Substitutions in a minibinder for DsbA/DsbL

The target is the thiol:disulfide interchange protein DsbA/DsbL from Burkholderia ubonensis.

Target sequence: MKKALHALLLSLTFATPLAHATPSVPVAGKDYDVVKAPTQPNEPDGKVEVTEFFWYGCPHCAEFEPVLEAWAKKEGKKIDLKRVPVPMSNAILPHSRMYYALSGLGASERLMPALFNAIAGHGVPLLTPENQAAFLEKYGIDKKTYLQAYQSMRVEADASRATKLVHDYGIDGVPTVIVNGRYETGPAYTGSFDGSVAVLDYLVDHVAQH

Starting binder sequence: MRRVREFLRAKRERARERRRRLEEERRRSGGGRRGRARREFDLNFSFPFEDMKELAEAMVADAAERAAQ

Predicted complex (target, then binder):
């Protein structure tokens, strides 16, 4: 009788709790969704493709950028971080073309902070390739080289593919992150930037191993 | 930047109202997953494309006004 009562108390002690220090497991349909039309990432090295959908004029994208970049540095070789500049209307299509022109010149990532600060932070429109070239020259981008990249068929094709990806994944806001061409998440799901990073950790480690 | 600032203020107020409404619905239904038609954006952290299109139009209009001066 004493041993049975002691064992029962120990059972209640074990039944309490051991979620301490363990983050909540993300919930499908709440913290992330499965997209309707998953893609097959081209990752021959076994990296997890992580794609951010963004716009340079988006204040929340600007605030998310350093958080996402710090996370991506921490993940290192585990992930392949990609970005898709969303052409939400024809009037801002020049921003998407600017991203792809810079990407072809190997400069898109290093210019992210400067362009968010100018466009989202200070309202500098940068809506013509000439204004873009003048701005970018301050960051070591040759004007003629930039204008040629901006007007290229490759940049036009890339901008058109961005529109198709937005449609096919069902992206309806920014910033949005697609993991492994399959899972949609982001700050809209989680209600915080740090919450989004936690969901990204989960998706990279657990779901993408399939 | 006047149109952009006015837009951001108005959208922040609409986001607070929408969030309150969603929280009431979640309490009544005991929580639930969000479908595409019922998805609510937390406007402190992201905007749906309709709101971002309006912001883009405000930015273009403000830029055009500055260029005319």
């Amino acid at each position: 009788m004493k041993k049975a009562l002691h064992a029962l108390l120990l059972s209640l002690t074990f039944a309490t709790p051991l979620a301490h220090a363990t983050p909540s497991v993300p919930v499908a349909g709440k913290d992330y969704d499965v997209v309707k039309a998953p893609t097959q990432p081209n990752e021959p090295d076994g990296k997890v493709e992580v794609t951010e959908f963004f716009w340079y004029g988006c204040p929340h994208c600007a605030e998310f950028e350093p958080v996402l970049e710090a996370w991506a540095k921490k993940e290192g070789k585990k992930i392949d971080l990609k970005r898709v500049p969303v052409p939400m209307s024809n009037a801002i299509l020049p921003h998407s073309r600017m991203y792809y022109a810079l990407s072809g010149l190997g400069a898109s990532e290093r210019l992210m902070p400067a362009l968010f600060n100018a466009i989202a932070g200070h309202g500098v429109p940068l809506l013509t390739p000439e204004n873009q070239a003048a701005f970018l020259e301050k960051y070591g981008i040759d004007k003629k080289t930039y204008l040629q990249a901006y007007q290229s068929m490759r940049v036009e094709a890339d901008a058109s593919r961005a529109t198709k990806l937005v449609h096919d994944y069902g992206i309806d806001g920014v910033p949005t992150v697609i993991v492994n061409g399959r899972y949609e998440t982001g700050p809209a799901y989680t209600g915080s930037f740090d919450g989004s990073v936690a969901v990204l950790d989960y998706l990279v480690d657990h779901v993408a191993q399939h | 930047m006047r149109r952009v600032r006015e837009f951001l203020r108005a959208k922040r107020e609409r986001a607070r109202e929408r969030r309150r409404r969603l929280e009431e619905e979640r309490r009544r239904s005991g929580g639930g997953r969000r479908g595409r038609a019922r998805r609510e954006f937390d406007l402190n952290f992201s905007f749906p494309f309709e709101d971002m299109k309006e912001l883009a139009e405000a930015m273009v209009a403000d830029a055009a006004e500055r260029a005319a001066q």

Every structure and outcome described here comes from computational prediction, and none has been measured.

Step 1. The binder's R33 lies in a loop and has no lasting contact with the target. What follows from R to S at position 33?

Result: The variant scores about level with the starting design, which remains the running best. Serine makes no lasting contact either, so the long, charged side chain seems to add little here.

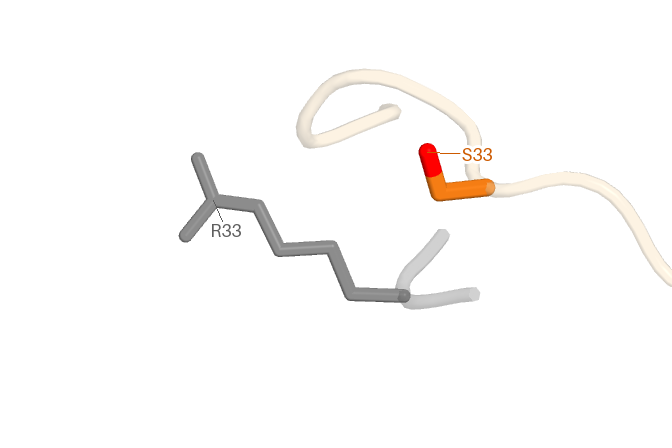
R to S at binder position 33, with no target residue near enough to draw; close-ups show the old side chain in gray, the new one in orange and target residues in blue. These views use one predicted model apiece and draw its polar contacts as dashes; the discussion ignores those that don't recur across predictions.

Step 2. The binder's loop residue F45 rests against target P187, G191, S192 and F193. In its second helix, F49 sits among target V86, M88, V166, I171, D172 and G173, and L55 leans on target W55. What comes of F to L at position 45, F to I at position 49 and L to T at position 55 together?

Result: Predicted binding is essentially unchanged, and the substitutions are set aside. L45 trades target F193 for H60, I49 loses V166 and G173 but keeps the backbone hydrogen bond to D172, and T55 stays against W55. The pose shifts, bringing the binder's V4 and F7 against target K36, so new contacts may be offsetting lost ones.

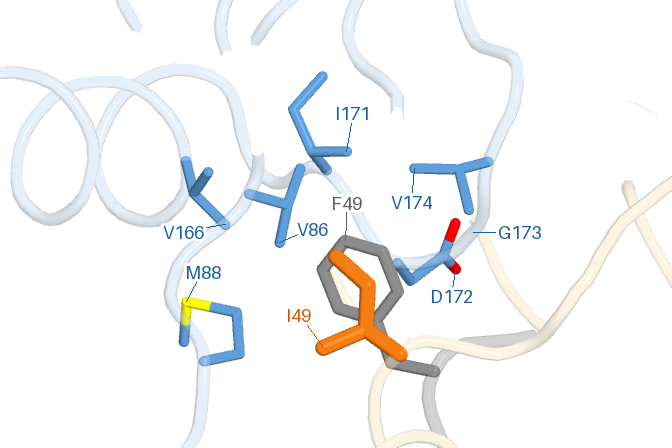
F to I at binder position 49, with target V86, M88, V166 and I171 through V174.

Step 3. The binder's loop residue S46 lies against target A188. How does S to A at position 46 fare?

Result: This design is predicted to bind better and becomes the running best. Alanine touches the same A188, so the contacts alone do not explain the gain. Possibly a methyl group suits this nonpolar neighbor better than a hydroxyl, which is costly to remove from water.

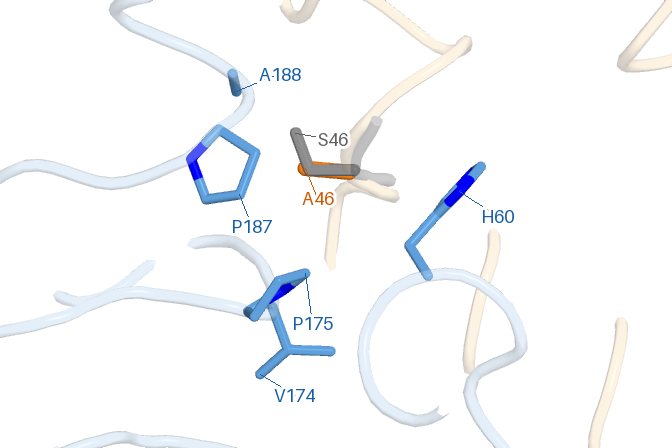
S to A at binder position 46, with target H60, V174, P175, P187 and A188.

Step 4. In the binder's first helix, K11 has no consistent target partner. What is the effect of K to Y at position 11?

Result: By the model, the binder is more likely to bind, and Y11 is carried forward. The tyrosine grazes target H60, and the binder's F47 gains contact with target C58. The ring may help settle the neighboring binder loop, though its own contact is light.

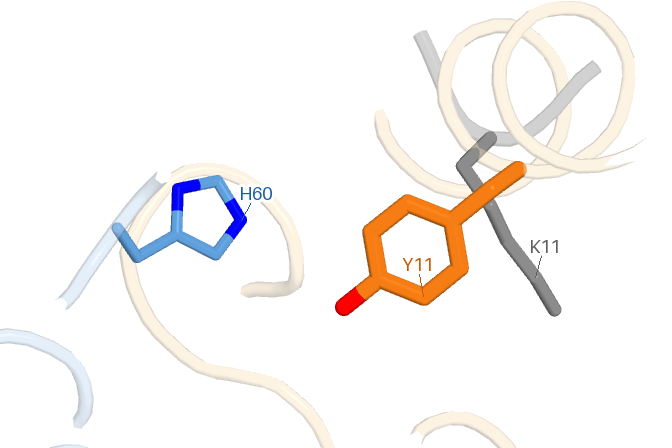
K to Y at binder position 11, with target H60.

Step 5. The binder's D42 brushes target A188 and G191, the backbone of its N44 hydrogen-bonds to target H60, and its A56 rests on target W55. What happens with D to N at position 42, N to E at position 44 and A to N at position 56?

Result: The variant scores far below the running best and is discarded. The model cannot place it reliably on the target, so there are no new contacts to interpret, and this step cannot single out any substitution as the cause.

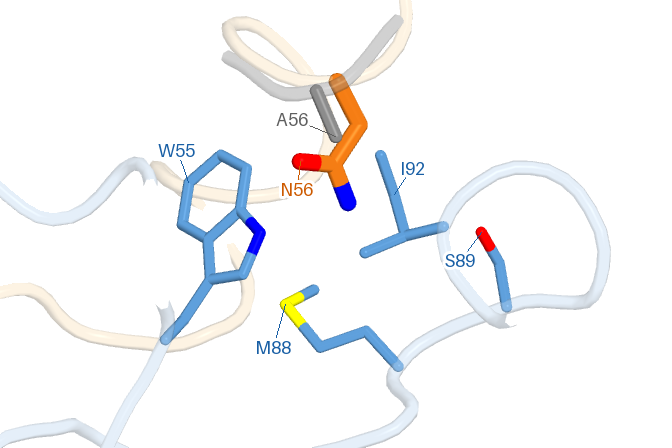
A to N at binder position 56, with target W55, M88, S89 and I92.

Step 6. The binder's loop residue R38 forms a salt bridge with target D33. What does R to K at position 38 do?

Result: The design is about as likely to bind as before, by the model, and R38 stays. Lysine keeps the positive charge but loses the bridge and only skims target G29. That salt bridge appears to be dispensable.

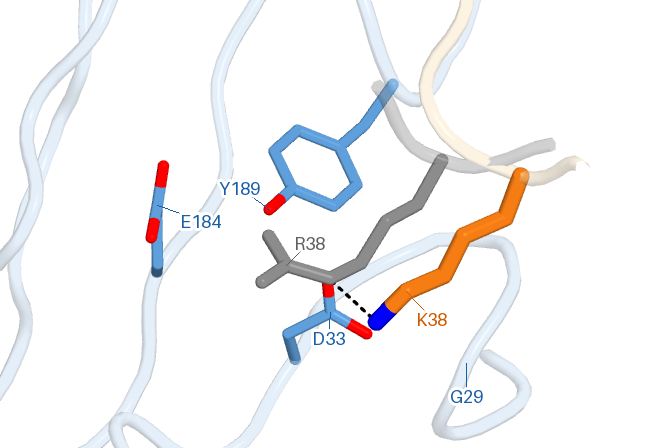
R to K at binder position 38, with target G29, D33, E184 and Y189.

Step 7. The binder's D42 has only light contact with target A188 and G191. What about D to N at position 42 alone?

Result: Predicted binding is worse, so the aspartate is retained. N42 still brushes A188, and the binder's A46 lies more firmly against that residue, which hardly explains a loss. The negative charge may instead help shape the binder's arginine-rich loop. This substitution probably contributed to the larger drop in step 5.

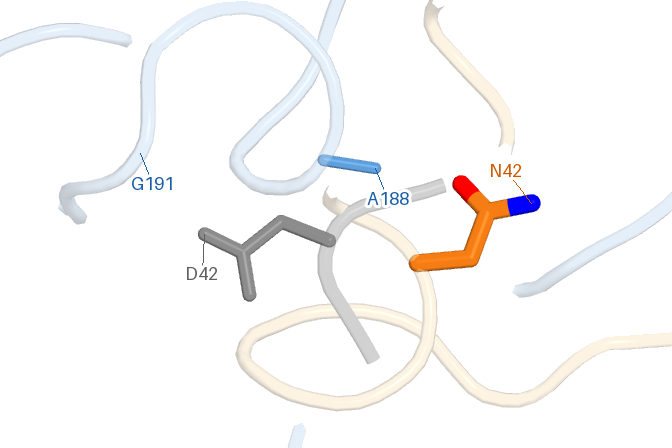
D to N at binder position 42, with target A188 and G191.

Step 8. In the running best, A46 lightly meets target H60, V174, P175 and A188, P48 skims target D172 and G173, and M59 lies against target W55, I119 and P125. What is the outcome of A to N at position 46, P to L at position 48 and M to F at position 59?

Result: The combination scores below the running best and is dropped. N46 hydrogen-bonds to the backbone of target V174, L48 remains a light contact, and F59 also reaches target G123 and V124. However, the binder's F41 leaves target D172 and G173, and its F47 leaves H60. Larger side chains or the missing proline may distort the loop, but their effects cannot be separated.

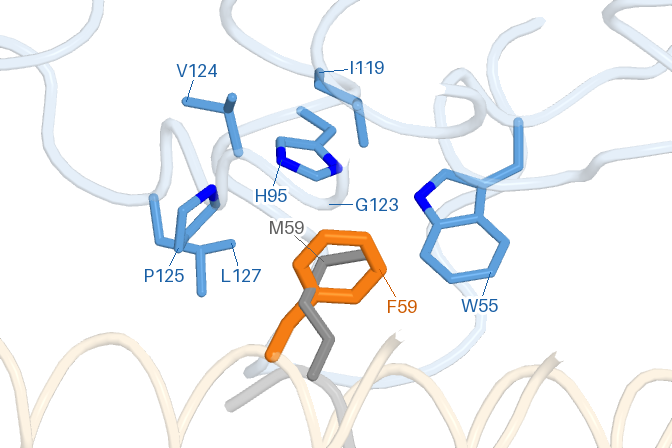
M to F at binder position 59, with target W55, H95, I119, G123, V124, P125 and L127.

Step 9. The binder's R38 pairs with target D33, its F41 covers target D172 and G173, and its N44 backbone bonds to target H60. Where do R to Y at position 38, F to I at position 41 and N to Y at position 44 lead?

Result: This binder is predicted to bind far worse and is not kept. Y38 and I41 have no stable target contact, and Y44 merely grazes H60. The binder's R39 gains bonds to target E184 and Y189, apparently too little to compensate. Since losing the D33 bridge was tolerated in step 6, positions 41 and 44 are plausible suspects, though neither is tested alone.

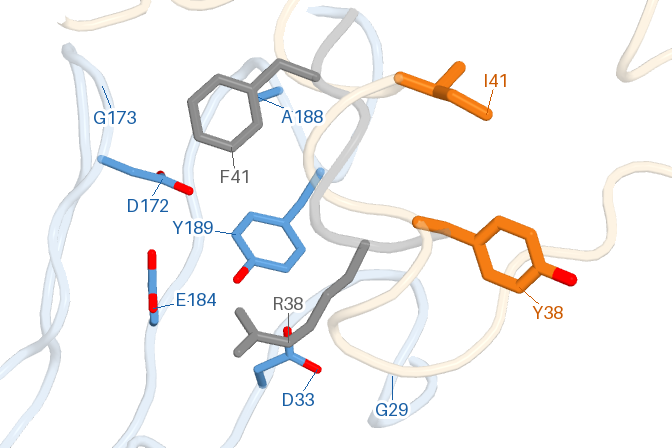
R to Y at binder position 38 and F to I at position 41, with target G29, D33, D172, G173, E184, A188 and Y189.

Step 10. The binder's F49 occupies a largely nonpolar pocket formed by target V86, M88, V166 and I171 through V174, with a backbone hydrogen bond to D172. What does F to R at position 49 bring?

Result: The model rates it less likely to bind, and F49 remains. Arginine keeps the backbone bond and adds a salt bridge to D172, but lies against only M88 and D172. In this design, the charge pair seems not to repay the lost nonpolar contact.

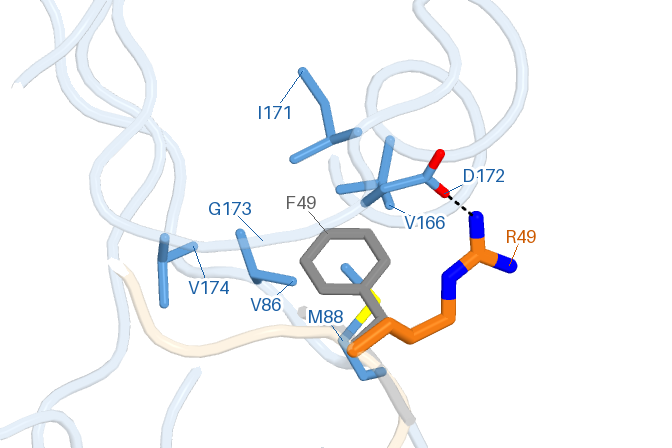
F to R at binder position 49, with target V86, M88, V166 and I171 through V174.

Step 11. From the binder's first helix, R19 just reaches target G191. How does the design respond to R to V at position 19?

Result: It scores below the running best, which keeps R19. Valine makes no persistent contact with the target. The arginine's reach may matter, or valine, which branches close to the backbone, may weaken the helix.

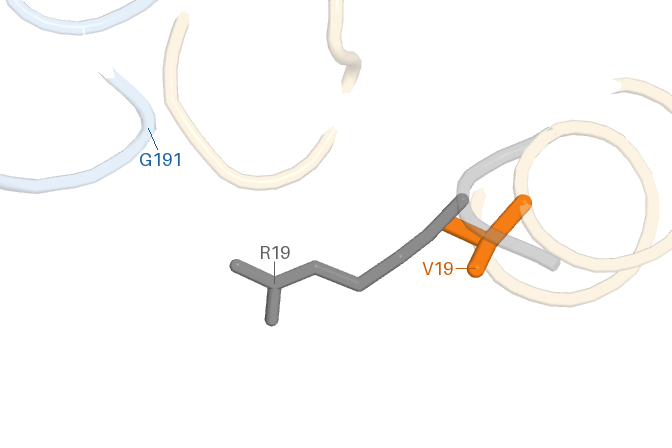
R to V at binder position 19, with target G191.

Step 12. The binder's N44 bonds through its backbone to target H60, its F45 meets target P187, G191, S192 and F193, and its A56 touches target W55. What results from N to E at position 44, F to V at position 45 and A to N at position 56?

Result: The design is predicted to bind better, and all of these substitutions enter the running best. E44 preserves the backbone bond, V45 keeps P187, G191 and F193, and N56 touches I92 as well as W55. The binder's R19 now hydrogen-bonds to the backbone of target G191, perhaps because valine leaves more room. No single substitution can be credited, but E44 and N56, both present in step 5, are evidently acceptable alongside D42 and V45.

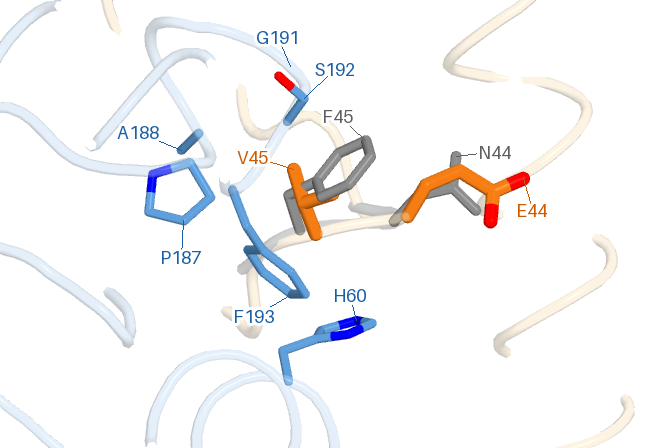
F to V at binder position 45 and N to E at position 44, with target H60, P187, A188, G191, S192 and F193.

Step 13. The binder's loop residue F47 presses against target C58, P59 and H60, while its backbone hydrogen-bonds to that of target V174. What changes with F to M at position 47?

Result: The variant scores above the running best and replaces it. Methionine keeps the backbone bond but gives up the ring's contacts, and the binder's M59 loses target P125. Meanwhile, the binder's Y11 gains a hydrogen bond to target H60. A slimmer, flexible side chain may give the tyrosine better access to that histidine.

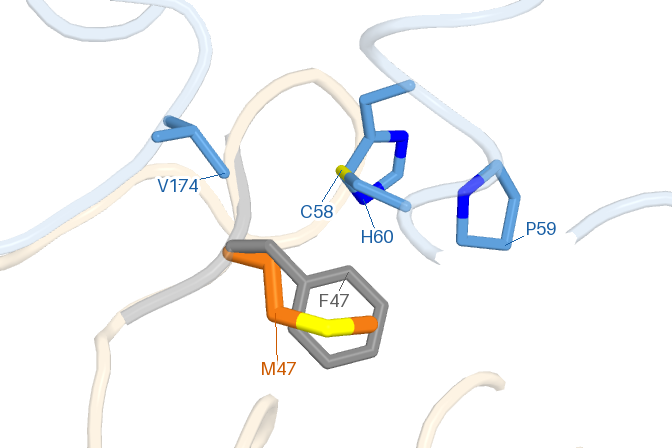
F to M at binder position 47, with target C58, P59, H60 and V174.

Step 14. The binder's F49 still sits among target V86, M88, V166 and I171 through G173. How does F to R at position 49 fare in the current running best?

Result: The two designs score about the same, and phenylalanine stays. Arginine keeps its M88 contact and the backbone bond to D172, and now also hydrogen-bonds to the backbones of target M88 and I171. These bonds, absent in step 10, may make up for the lost nonpolar contact. The cost of a substitution can depend on the rest of the binder.

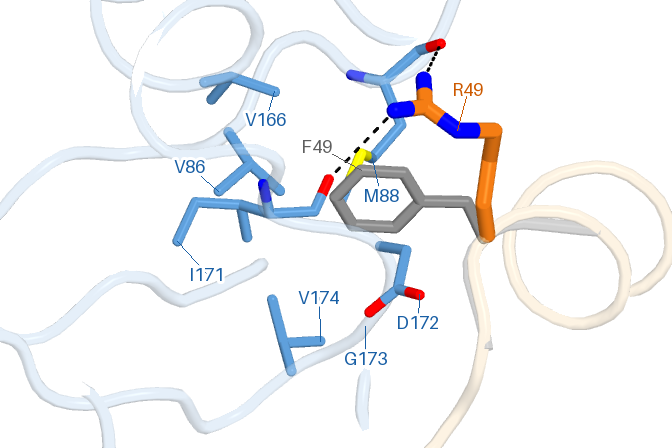
F to R at binder position 49 in the updated design, with target V86, M88, V166 and I171 through V174.

Step 15. Starting from the same F49 contacts, what does F to W at position 49 give?

Result: The binder is predicted to bind about equally well, so the running best is unchanged. Tryptophan touches target M88 and D172 and keeps the backbone bond, but loses the rest of the pocket. That shared backbone bond may matter more than the exact side chain.

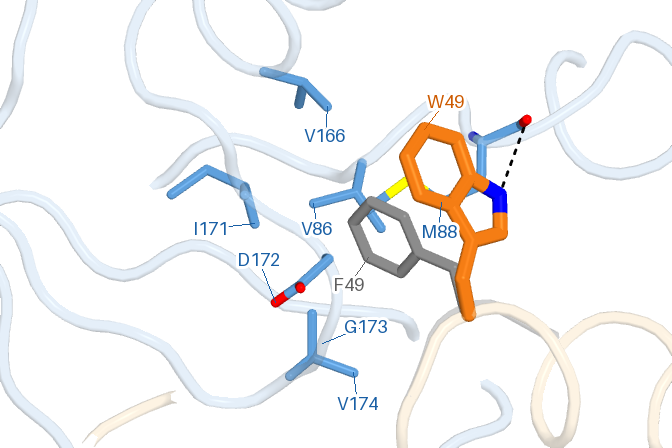
F to W at binder position 49, with target V86, M88, V166 and I171 through V174.

The best design overall comes from step 13. It carries Y11, E44, V45, A46, M47 and N56, has a confidently modelled interface, and is predicted to bind far better than the starting design.

Final binder sequence: MRRVREFLRAYRERARERRRRLEEERRRSGGGRRGRARREFDLEVAMPFEDMKELNEAMVADAAERAAQ

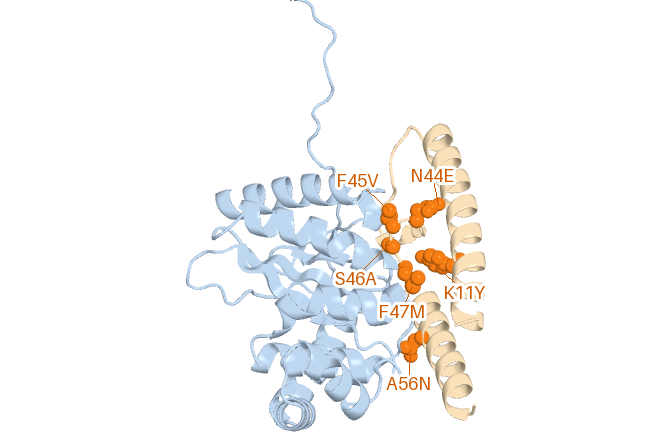
The whole final complex, with the target in pale blue, the binder in pale orange and side chains that differ from the start as orange spheres.

What does this target want from a binder? The predictions favor a loop and adjoining helix held by backbone hydrogen bonds, from binder positions 43 and 44 to target H60, from 47 to V174 and from 49 to D172. They favor alanine at 46 beside target A188, methionine over phenylalanine at 47, and tyrosine at 11 near target H60. Valine at 45, glutamate at 44 and asparagine at 56 are supported only as a group.

Phenylalanine at 49 makes the broadest contact with the pocket around target M88, although tryptophan and, in one setting, arginine score similarly. Further along that helix, the binder's M52, L55, N56 and M59 cover target W55, mostly with nonpolar side chains, but these are not tested singly.

The predictions argue for keeping the binder's D42 and R19, although their contacts can look slight, and less certainly its F41. They disfavor combined changes that pull the loop away from target H60, D172 and G173, even when new hydrogen bonds or salt bridges appear elsewhere.